The target is an SH3b domain-containing protein from Actinomycetes.

Target sequence: MILGGAFLTAPAASAASLPSACNLIVTQTKEASTSVNLRSGPGTSYTSLGILATGVDFTEYCTKDYAWSYGKVTSGANKGKTGWVKYSLLNPVES

Starting nanobody, numbered sequentially along the chain: QVQLQESGGGLVQPGGSLRLSCAASGDIPEILAMGWYRQAPGHQRELVAVKVNGRSPNYTESVKGRFTISRDNARKMVYLQMNSLKPEDTAVYYCNAEVFLRGSRLLDGDDYWGQGTQVTVSS

Backbone model:
Amino acid sequence: MILGGAFLTAPAASAASLPSACNLIVTQTKEASTSVNLRSGPGTSYTSLGILATGVDFTEYCTKDYAWSYGKVTSGANKGKTGWVKYSLLNPVES
Amino acid sequence: QVQLQESGGGLVQPGGSLRLSCAASGDIPEILAMGWYRQAPGHQRELVAVKVNGRSPNYTESVKGRFTISRDNARKMVYLQMNSLKPEDTAVYYCNAEVFLRGSRLLDGDDYWGQGTQVTVSS
Repeated sequence: MILGGAFLTAPAASAASLPSACNLIVTQTKEASTSVNLRSGPGTSYTSLGILATGVDFTEYCTKDYAWSYGKVTSGANKGKTGWVKYSLLNPVES
Repeated sequence: QVQLQESGGGLVQPGGSLRLSCAASGDIPEILAMGWYRQAPGHQRELVAVKVNGRSPNYTESVKGRFTISRDNARKMVYLQMNSLKPEDTAVYYCNAEVFLRGSRLLDGDDYWGQGTQVTVSS
């Protein structure tokens, strides 16, 4: 079976530059379970880049120790930003 | 304030079993997650298992199928059942709790850690 017409994901679209702090690569749609910080790093000592309101969508790309999720905000006032959110404060979106 | 106390560590032969316990005490408004980390001498602390409230447990790959995390909410306890122990499992094991304190300016909750319990697997 030749897949010559298959759409290949471009390397730049694969987010190949995930943070080195991530130790588990996943892709999952999530939403904020409460108002939470979007942080510049995986810890409360890192600068907040904004606050995600309850229900804001977040595409999780990877985690550090199932404690901090790295990903992209996909709705709300911070749409388009990338950063870290506390893993336990993100709910998986049911599919 | 939340305080965590581990117990159940000890010396065991390869292939043996241990059950670690962690008791949470203090004013505990909402626990978001509880888990176990371990640190061997000369190594960084690593995740072993975590139980996020309302979700299935997650394990580091090296312990899947051998270790089981569980919680007893009535007793405010978390447990780690460790079976088929290997010399590589030798470490100090730390209990962790993520607690959400309403009104906290952090909005991320806080982590609390126990003092650790030694597990040694040696023939």

All structures and binding effects here are computed estimates, and confirming them would take experiments.

The first variant changes the binder's glycine 109 to serine, in CDR3, where the glycine only grazes the target's Thr44. Under this substitution, predicted affinity moves downward from the baseline, which is the starting design. The serine brushes target Thr44 and Lys86, while binder Leu106 loses its backbone hydrogen bond to Asn37 and binder Asp108 stops packing against Trp68. The loop may need glycine's flexibility or small size to seat these neighbors.

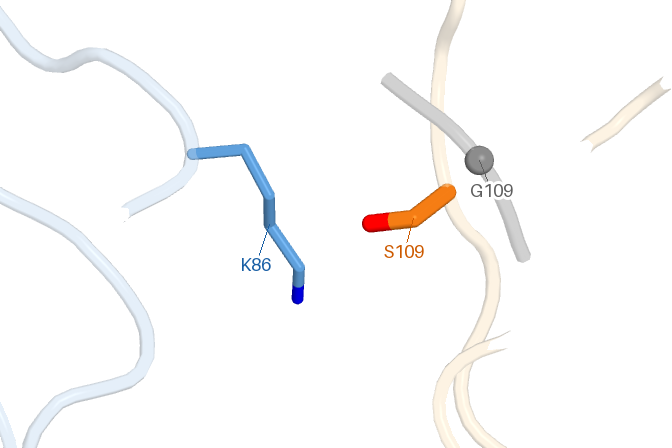
Glycine 109 to serine near target Lys86, with the old side chain in gray, the new one in orange and target residues in blue. Only one of the repeated predictions is pictured each time, with dashes for its possible hydrogen bonds; only those that persist from model to model count as bonds in the text.

Next, aspartate 108 goes to threonine. This CDR3 aspartate forms a salt bridge with target Arg39, hydrogen-bonds to Asn37, and packs against Asn37, Thr44 and Trp68. With threonine, the binder is predicted to grip the target far worse, and no reliable pose emerges. Threonine is neutral and branches close to the backbone, so it probably cannot stand in for a carboxylate fitted between Arg39 and Asn37.

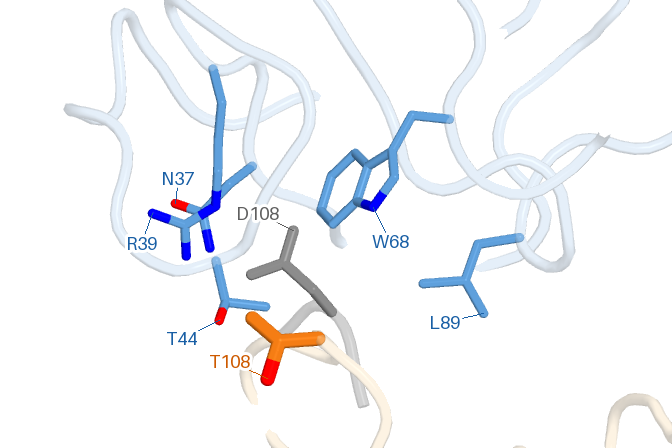
Aspartate 108 to threonine, with target Asn37, Arg39, Thr44 and Trp68.

One variant combines valine 52 to alanine in CDR2 with phenylalanine 100 to tyrosine, leucine 106 to phenylalanine and glycine 109 to leucine in CDR3. Val52 rests on target Tyr87 and Ser88, and Phe100 skims Leu89. Leu106 makes backbone hydrogen bonds to Asn37 and Arg39 and lies against Thr44, which Gly109 grazes. The combination is computed to be a much weaker binder than the baseline. Its placement is uncertain, and no single substitution can be blamed, though replacing Gly109 was already costly alone.

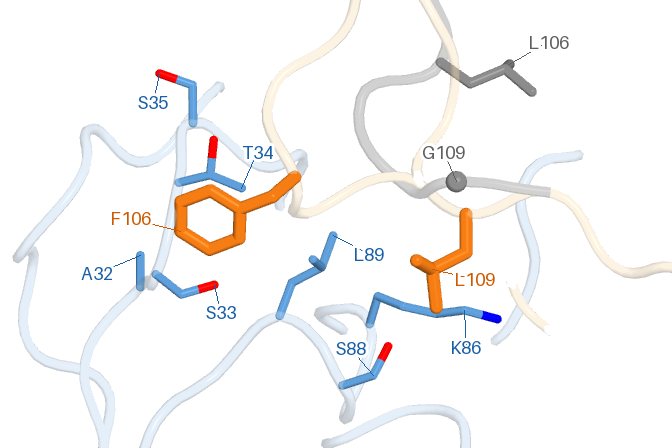
Leucine 106 to phenylalanine and glycine 109 to leucine, overlaid on the baseline pose near target Thr34, Ser35, Lys86 and Leu89.

Another set is leucine 32 to isoleucine in CDR1, plus phenylalanine 100 to tyrosine, leucine 107 to phenylalanine and aspartate 111 to serine in CDR3. Leu32 packs against target Leu89, which Phe100 touches lightly; Leu107 sits on Ile51, and Asp111 forms a salt bridge with Lys86. This variant is predicted to show far weaker binding than the baseline. Ile32 meets Ser88 and Leu89, Tyr100 hydrogen-bonds to Thr34, and Phe107 makes a backbone hydrogen bond with Asn37. However, the Ile51 packing and the Asp111 salt bridge disappear, as do the contact of binder Tyr37 with Asp65 and the bond from Leu106 to Asn37. These losses plausibly outweigh the gains.

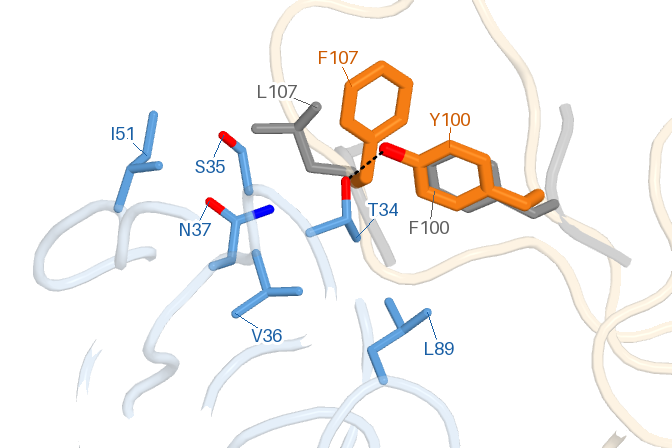
Leucine 107 to phenylalanine and phenylalanine 100 to tyrosine, with target Thr34, Asn37, Ile51 and Leu89.

In CDR2, asparagine 58, which lies against target Tyr66, changes to arginine. Under this substitution, computed affinity hardly moves, and the baseline stays. Arginine packs against the same ring, suggesting that the contact does not depend on a particular side chain.

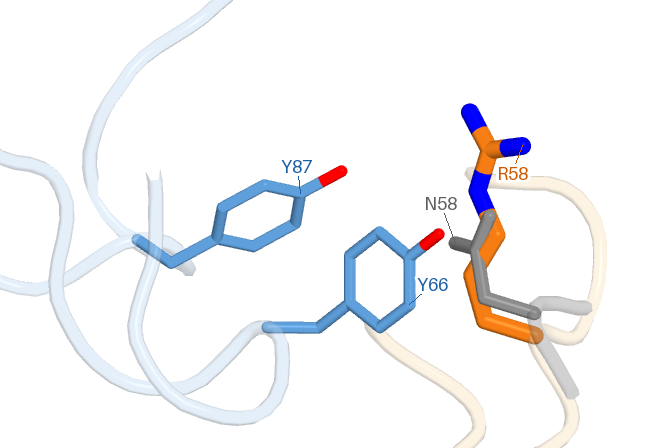
Asparagine 58 to arginine beside target Tyr66 and Tyr87.

Leucine 106 to asparagine replaces the residue that packs on target Thr44 and bonds through its backbone to Asn37 and Arg39. With asparagine, the binder is expected to hold the target about as well, and the baseline is unchanged. Asn106 makes only glancing contact with Arg39 and Thr44, while binder Leu107 gains packing against Val36. Either that gain compensates, or the Leu106 contacts contribute little.

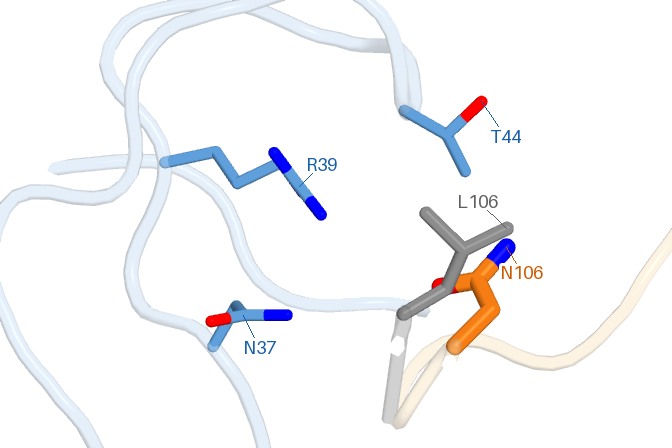
Leucine 106 to asparagine, with target Asn37, Arg39 and Thr44.

Within CDR3, a variant joins leucine 106 to phenylalanine, aspartate 108 to asparagine, glycine 109 to valine and aspartate 111 to tyrosine. The original residues at 106, 108 and 109 face the target's Asn37, Arg39 and Thr44 patch, and Asp111 pairs with Lys86. The result is predicted to be a far weaker binder, with no dependable pose. Removing both negative charges and the glycine together is a likely cause, but their shares cannot be separated.

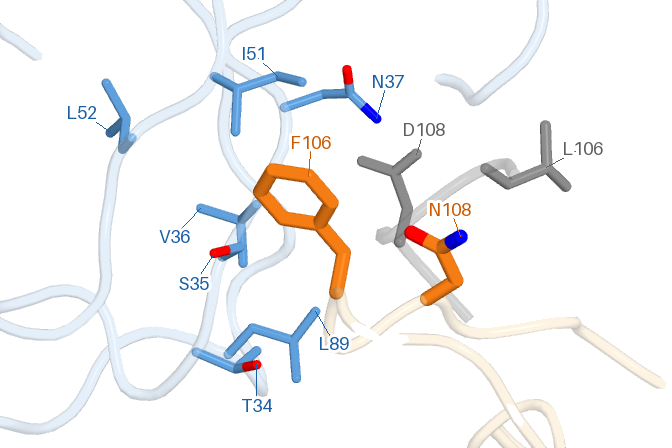
Aspartate 108 to asparagine and leucine 106 to phenylalanine, superimposed on the baseline pose near target Ser35, Val36, Asn37 and Ile51.

Phenylalanine 100 to aspartate alters a residue in light contact with target Leu89. This variant is expected to show weaker binding than the baseline. The aspartate finds no lasting partner on the target. A short, charged side chain is probably a poor neighbor for leucine, and the ring may also help shape CDR3.

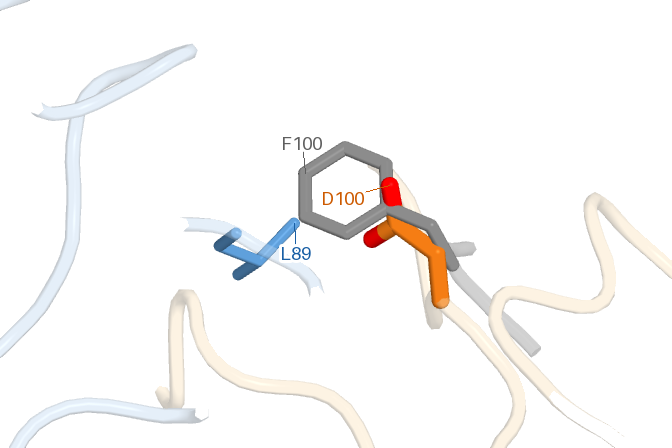
Phenylalanine 100 to aspartate near target Leu89.

Glycine 109, at the edge of target Thr44, now changes to isoleucine. Under this substitution, modelled affinity drops sharply, and the complex cannot be placed with confidence. Isoleucine costs more than serine did, which fits a position with little room or a backbone shape that branched residues adopt poorly.

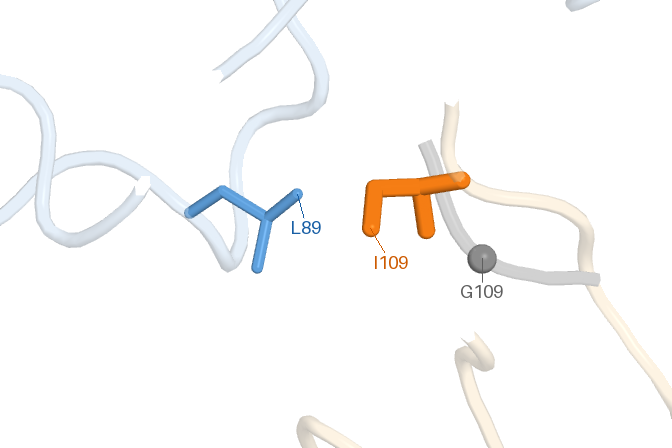
Glycine 109 to isoleucine near target Leu89.

Aspartate 108 to leucine puts a hydrocarbon side chain at the position that bonds to target Arg39 and Asn37. With leucine, the predicted grip is far worse, and no trustworthy pose is found. Leucine branches like aspartate but offers neither charge nor side-chain hydrogen bonds, so shape alone appears insufficient.

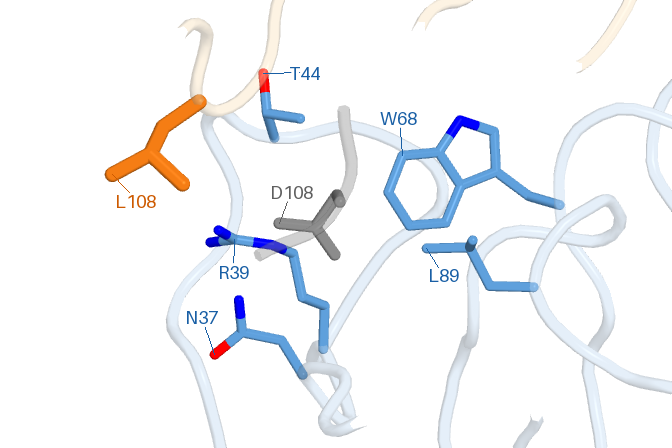
Aspartate 108 to leucine, laid over the baseline pose with target Asn37, Arg39, Thr44 and Trp68.

Asparagine 58 to leucine revisits the contact with target Tyr66. This variant is computed to be about as effective a binder as the baseline and is not carried forward. Leucine reaches Tyr87 as well as Tyr66, but the extra packing brings no evident benefit. The position seems to accept polar, positive and nonpolar residues alike.

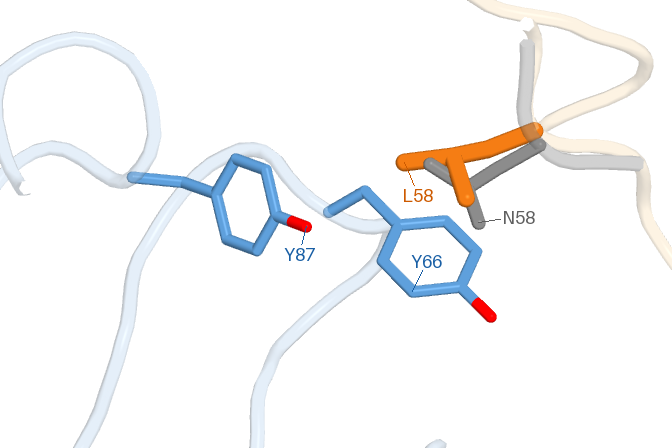
Asparagine 58 to leucine beside target Tyr66 and Tyr87.

Aspartate 108 to glycine removes the side chain that engages target Asn37, Arg39, Thr44 and Trp68. The variant is expected to bind far more weakly than the baseline, and its pose is unresolved. Glycine adds no bulk, so the problem it shares with threonine and leucine is probably the missing carboxylate.

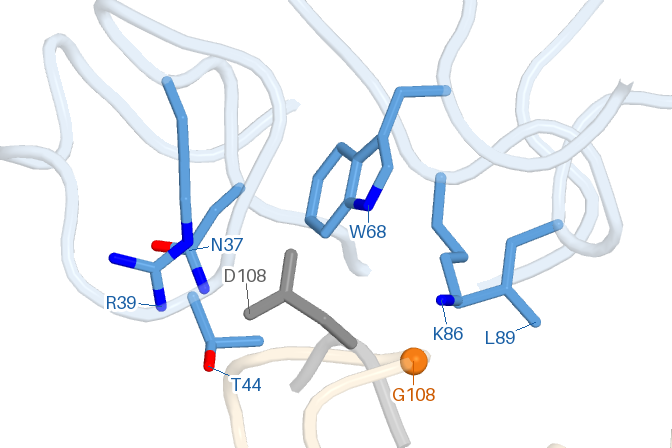
Aspartate 108 to glycine, overlaid on the baseline pose with target Asn37, Arg39, Thr44 and Trp68.

In CDR2, arginine 55 changes to tyrosine. The arginine hydrogen-bonds to target Asn91 and the Leu90 backbone, packs against Pro92, and lies close to the likewise positive Lys30. Under this substitution, predicted affinity moves upward, and the variant becomes the baseline. Tyr55 gives up the Asn91 bond but keeps the Leu90 and Pro92 contacts, hydrogen-bonds to Lys30, and packs against Lys30 and Tyr87. Binder Asn58 also gains a hydrogen bond to Tyr66. The benefit likely comes from replacing charge repulsion with a neutral ring that can both pack and hydrogen-bond.

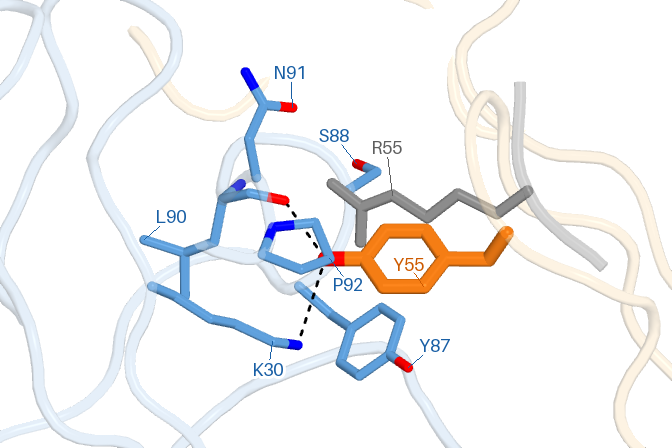
Arginine 55 to tyrosine among target Lys30, Tyr87, Leu90, Asn91 and Pro92.

On this baseline, proline 29 to phenylalanine and glutamate 30 to isoleucine, both in CDR1, accompany asparagine 58 to lysine and leucine 106 to tyrosine. Neither CDR1 residue has a persistent target contact. Asn58 packs and hydrogen-bonds with target Tyr66, while Leu106 touches Thr44 and bonds through its backbone to Asn37. With these substitutions, the binder is predicted to grip the target better, and all four enter the baseline. Phe29 and Ile30 still make no steady contact, Lys58 keeps only the Tyr66 packing, and Tyr106 brushes Thr34 and Ser35. Binder Leu107 gains packing against Ser35. These contacts do not clearly explain the improvement, and no one substitution can take the credit.

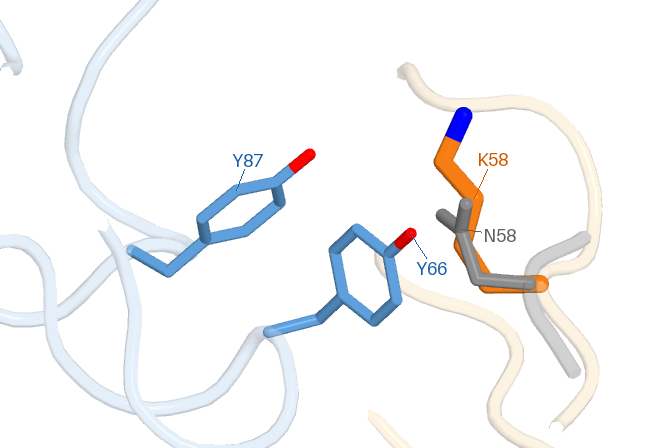
Asparagine 58 to lysine beside target Tyr66 and Tyr87.

A CDR3 variant brings together glutamate 98 to tyrosine, tyrosine 106 to phenylalanine, leucine 107 to proline and aspartate 108 to phenylalanine. Glu98 forms a salt bridge with target Lys86 and a hydrogen bond to Ser88, and Tyr106 skims Thr34 and Ser35. Leu107 packs against Ser35, Asn37 and Ile51, while Asp108 holds Arg39 and Asn37. The combination is modelled as a much weaker binder than the baseline, without a credible pose. Losing Asp108 could be enough, although the missing Glu98 charge and the proline's backbone constraint may contribute.

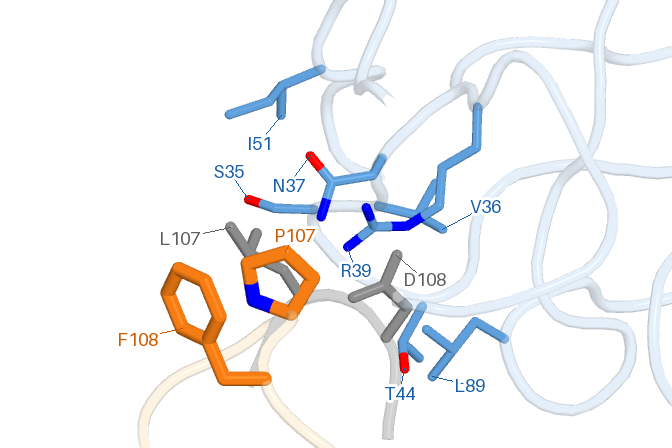
Leucine 107 to proline and aspartate 108 to phenylalanine, with target Ser35, Asn37, Arg39, Thr44 and Ile51.

Tyrosine 55 to glutamate comes with glutamate 98 to asparagine, leucine 107 to valine and aspartate 111 to glutamine. Tyr55 contacts target Lys30, Tyr87, Leu90 and Pro92, both acidic residues pair with Lys86, and Leu107 covers Ser35, Asn37 and Ile51. This variant is predicted to show far weaker binding than the baseline. Glu55 engages only Tyr87 and forms no salt bridge with Lys30, while Val107 touches Ser35 and Val36 but misses Ile51. Asn98 keeps the Ser88 bond and Lys86 packing, Gln111 hydrogen-bonds to Lys86, and binder Asp108 gains a bond to the Asn37 backbone. These neutral contacts apparently cannot make up for the lost charge pairing and packing.

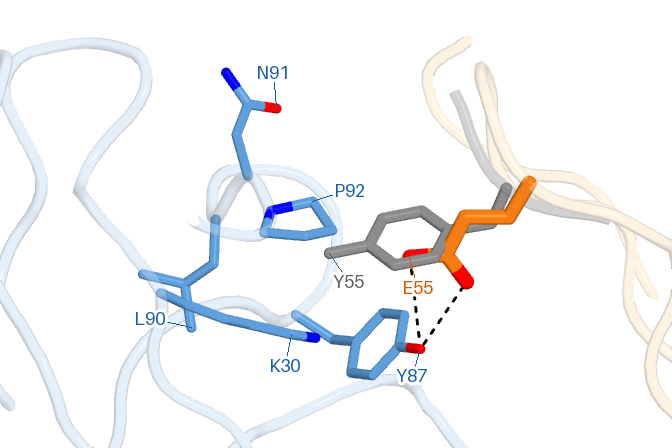
Tyrosine 55 to glutamate, with target Lys30, Tyr87, Leu90 and Pro92.

Aspartate 108 to glycine is tried on the current baseline, where the aspartate bonds to target Arg39 and Asn37 and packs against Thr44. Under this substitution, computed affinity falls steeply, and again no convincing pose appears. The gains elsewhere do not seem to have reduced the dependence on this side chain.

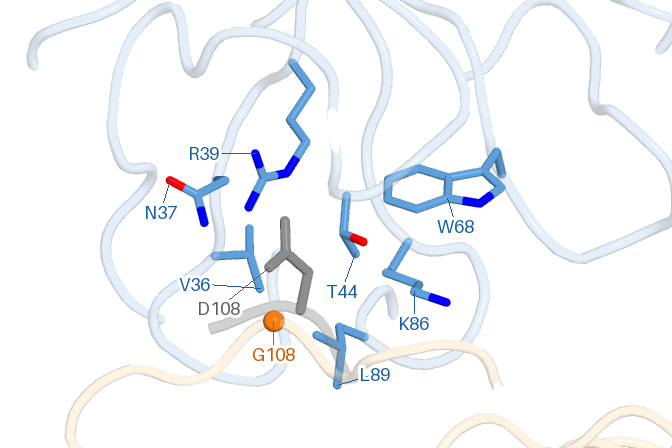
Aspartate 108 to glycine, with target Asn37, Arg39, Thr44 and Trp68.

Another combination is tyrosine 55 to histidine, lysine 58 to leucine, phenylalanine 100 to valine and aspartate 108 to glutamate. Tyr55 hydrogen-bonds to target Lys30 and Leu90, Lys58 rests on Tyr66, Phe100 now packs against Leu89, and Asp108 bonds to Arg39 and Asn37. With these substitutions, the binder is predicted to hold the target far less well. His55 retains packing on Tyr87 and Pro92 but loses the hydrogen bonds, Leu58 touches Tyr66 and Tyr87, and Val100 loses steady contact. Glu108 preserves the Arg39 and Asn37 bonds and reaches Leu89, yet binder Leu107 comes off Ile51. The longer acid may shift the loop, but the losses at 55 and 100 could equally be responsible.

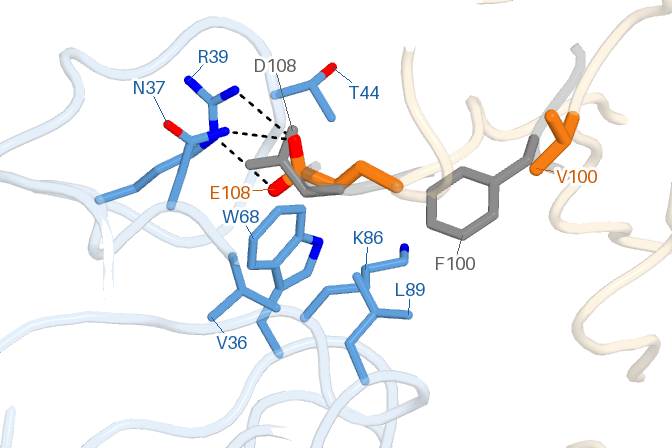
Aspartate 108 to glutamate and phenylalanine 100 to valine, with target Asn37, Arg39, Thr44 and Leu89.

Tyrosine 55 to arginine restores the starting residue where the tyrosine bonds to target Lys30 and Leu90 and packs against Tyr87 and Pro92. This variant is computed to be a weaker binder than the baseline. Arginine hydrogen-bonds to Tyr87 and the Leu90 backbone and touches Pro92, but again brings positive charge close to Lys30. The reversal supports the inference that a neutral ring suits this site better.

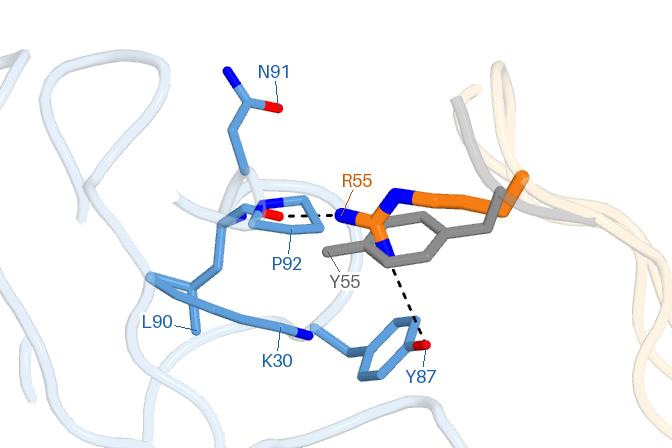
Tyrosine 55 to arginine among target Lys30, Tyr87, Leu90 and Pro92.

The best design overall carries proline 29 to phenylalanine, glutamate 30 to isoleucine, arginine 55 to tyrosine, asparagine 58 to lysine and leucine 106 to tyrosine. It is predicted to bind far better than the starting design, with a confidently modelled interface.

Final sequence: QVQLQESGGGLVQPGGSLRLSCAASGDIFIILAMGWYRQAPGHQRELVAVKVNGYSPKYTESVKGRFTISRDNARKMVYLQMNSLKPEDTAVYYCNAEVFLRGSRYLDGDDYWGQGTQVTVSS

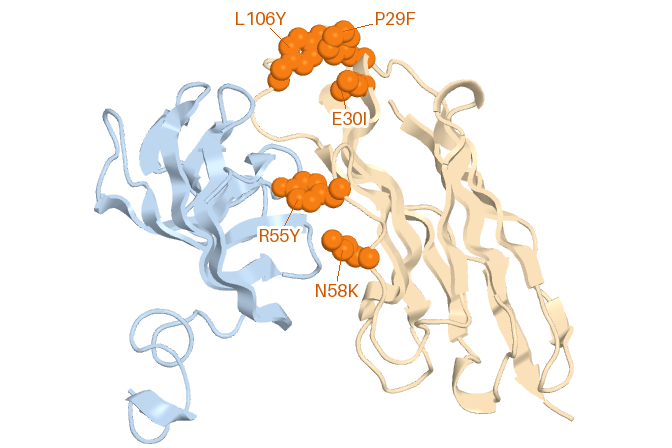
The final complex, with the target in pale blue, the binder in pale orange and side chains that differ from the start as orange spheres.

Against this target, the predictions favor an acidic CDR3. The clearest requirement is binder Asp108 facing target Arg39 and Asn37, with a glycine beside it at 109. Glu98 and Asp111 pair with target Lys86 and look worth keeping, although they were only changed in combinations. At binder position 55, the predictions favor tyrosine, which packs against target Tyr87 and Pro92 and hydrogen-bonds to Lys30 and the Leu90 backbone.

Nonpolar and aromatic packing completes the modelled interface: binder Leu32 and Phe100 on target Leu89, Leu107 on Ile51, Val52 on Tyr87 and Ser88, and Val50 with framework Tyr37 and Leu47 around Asp65 and Tyr66. Binder positions 58 and 106 appear tolerant, and the separate value of Phe29 and Ile30 is unknown. The predictions argue against removing the charge at 108, adding a side chain at 109, putting aspartate at 100, or placing a positive charge next to the target's Lys30.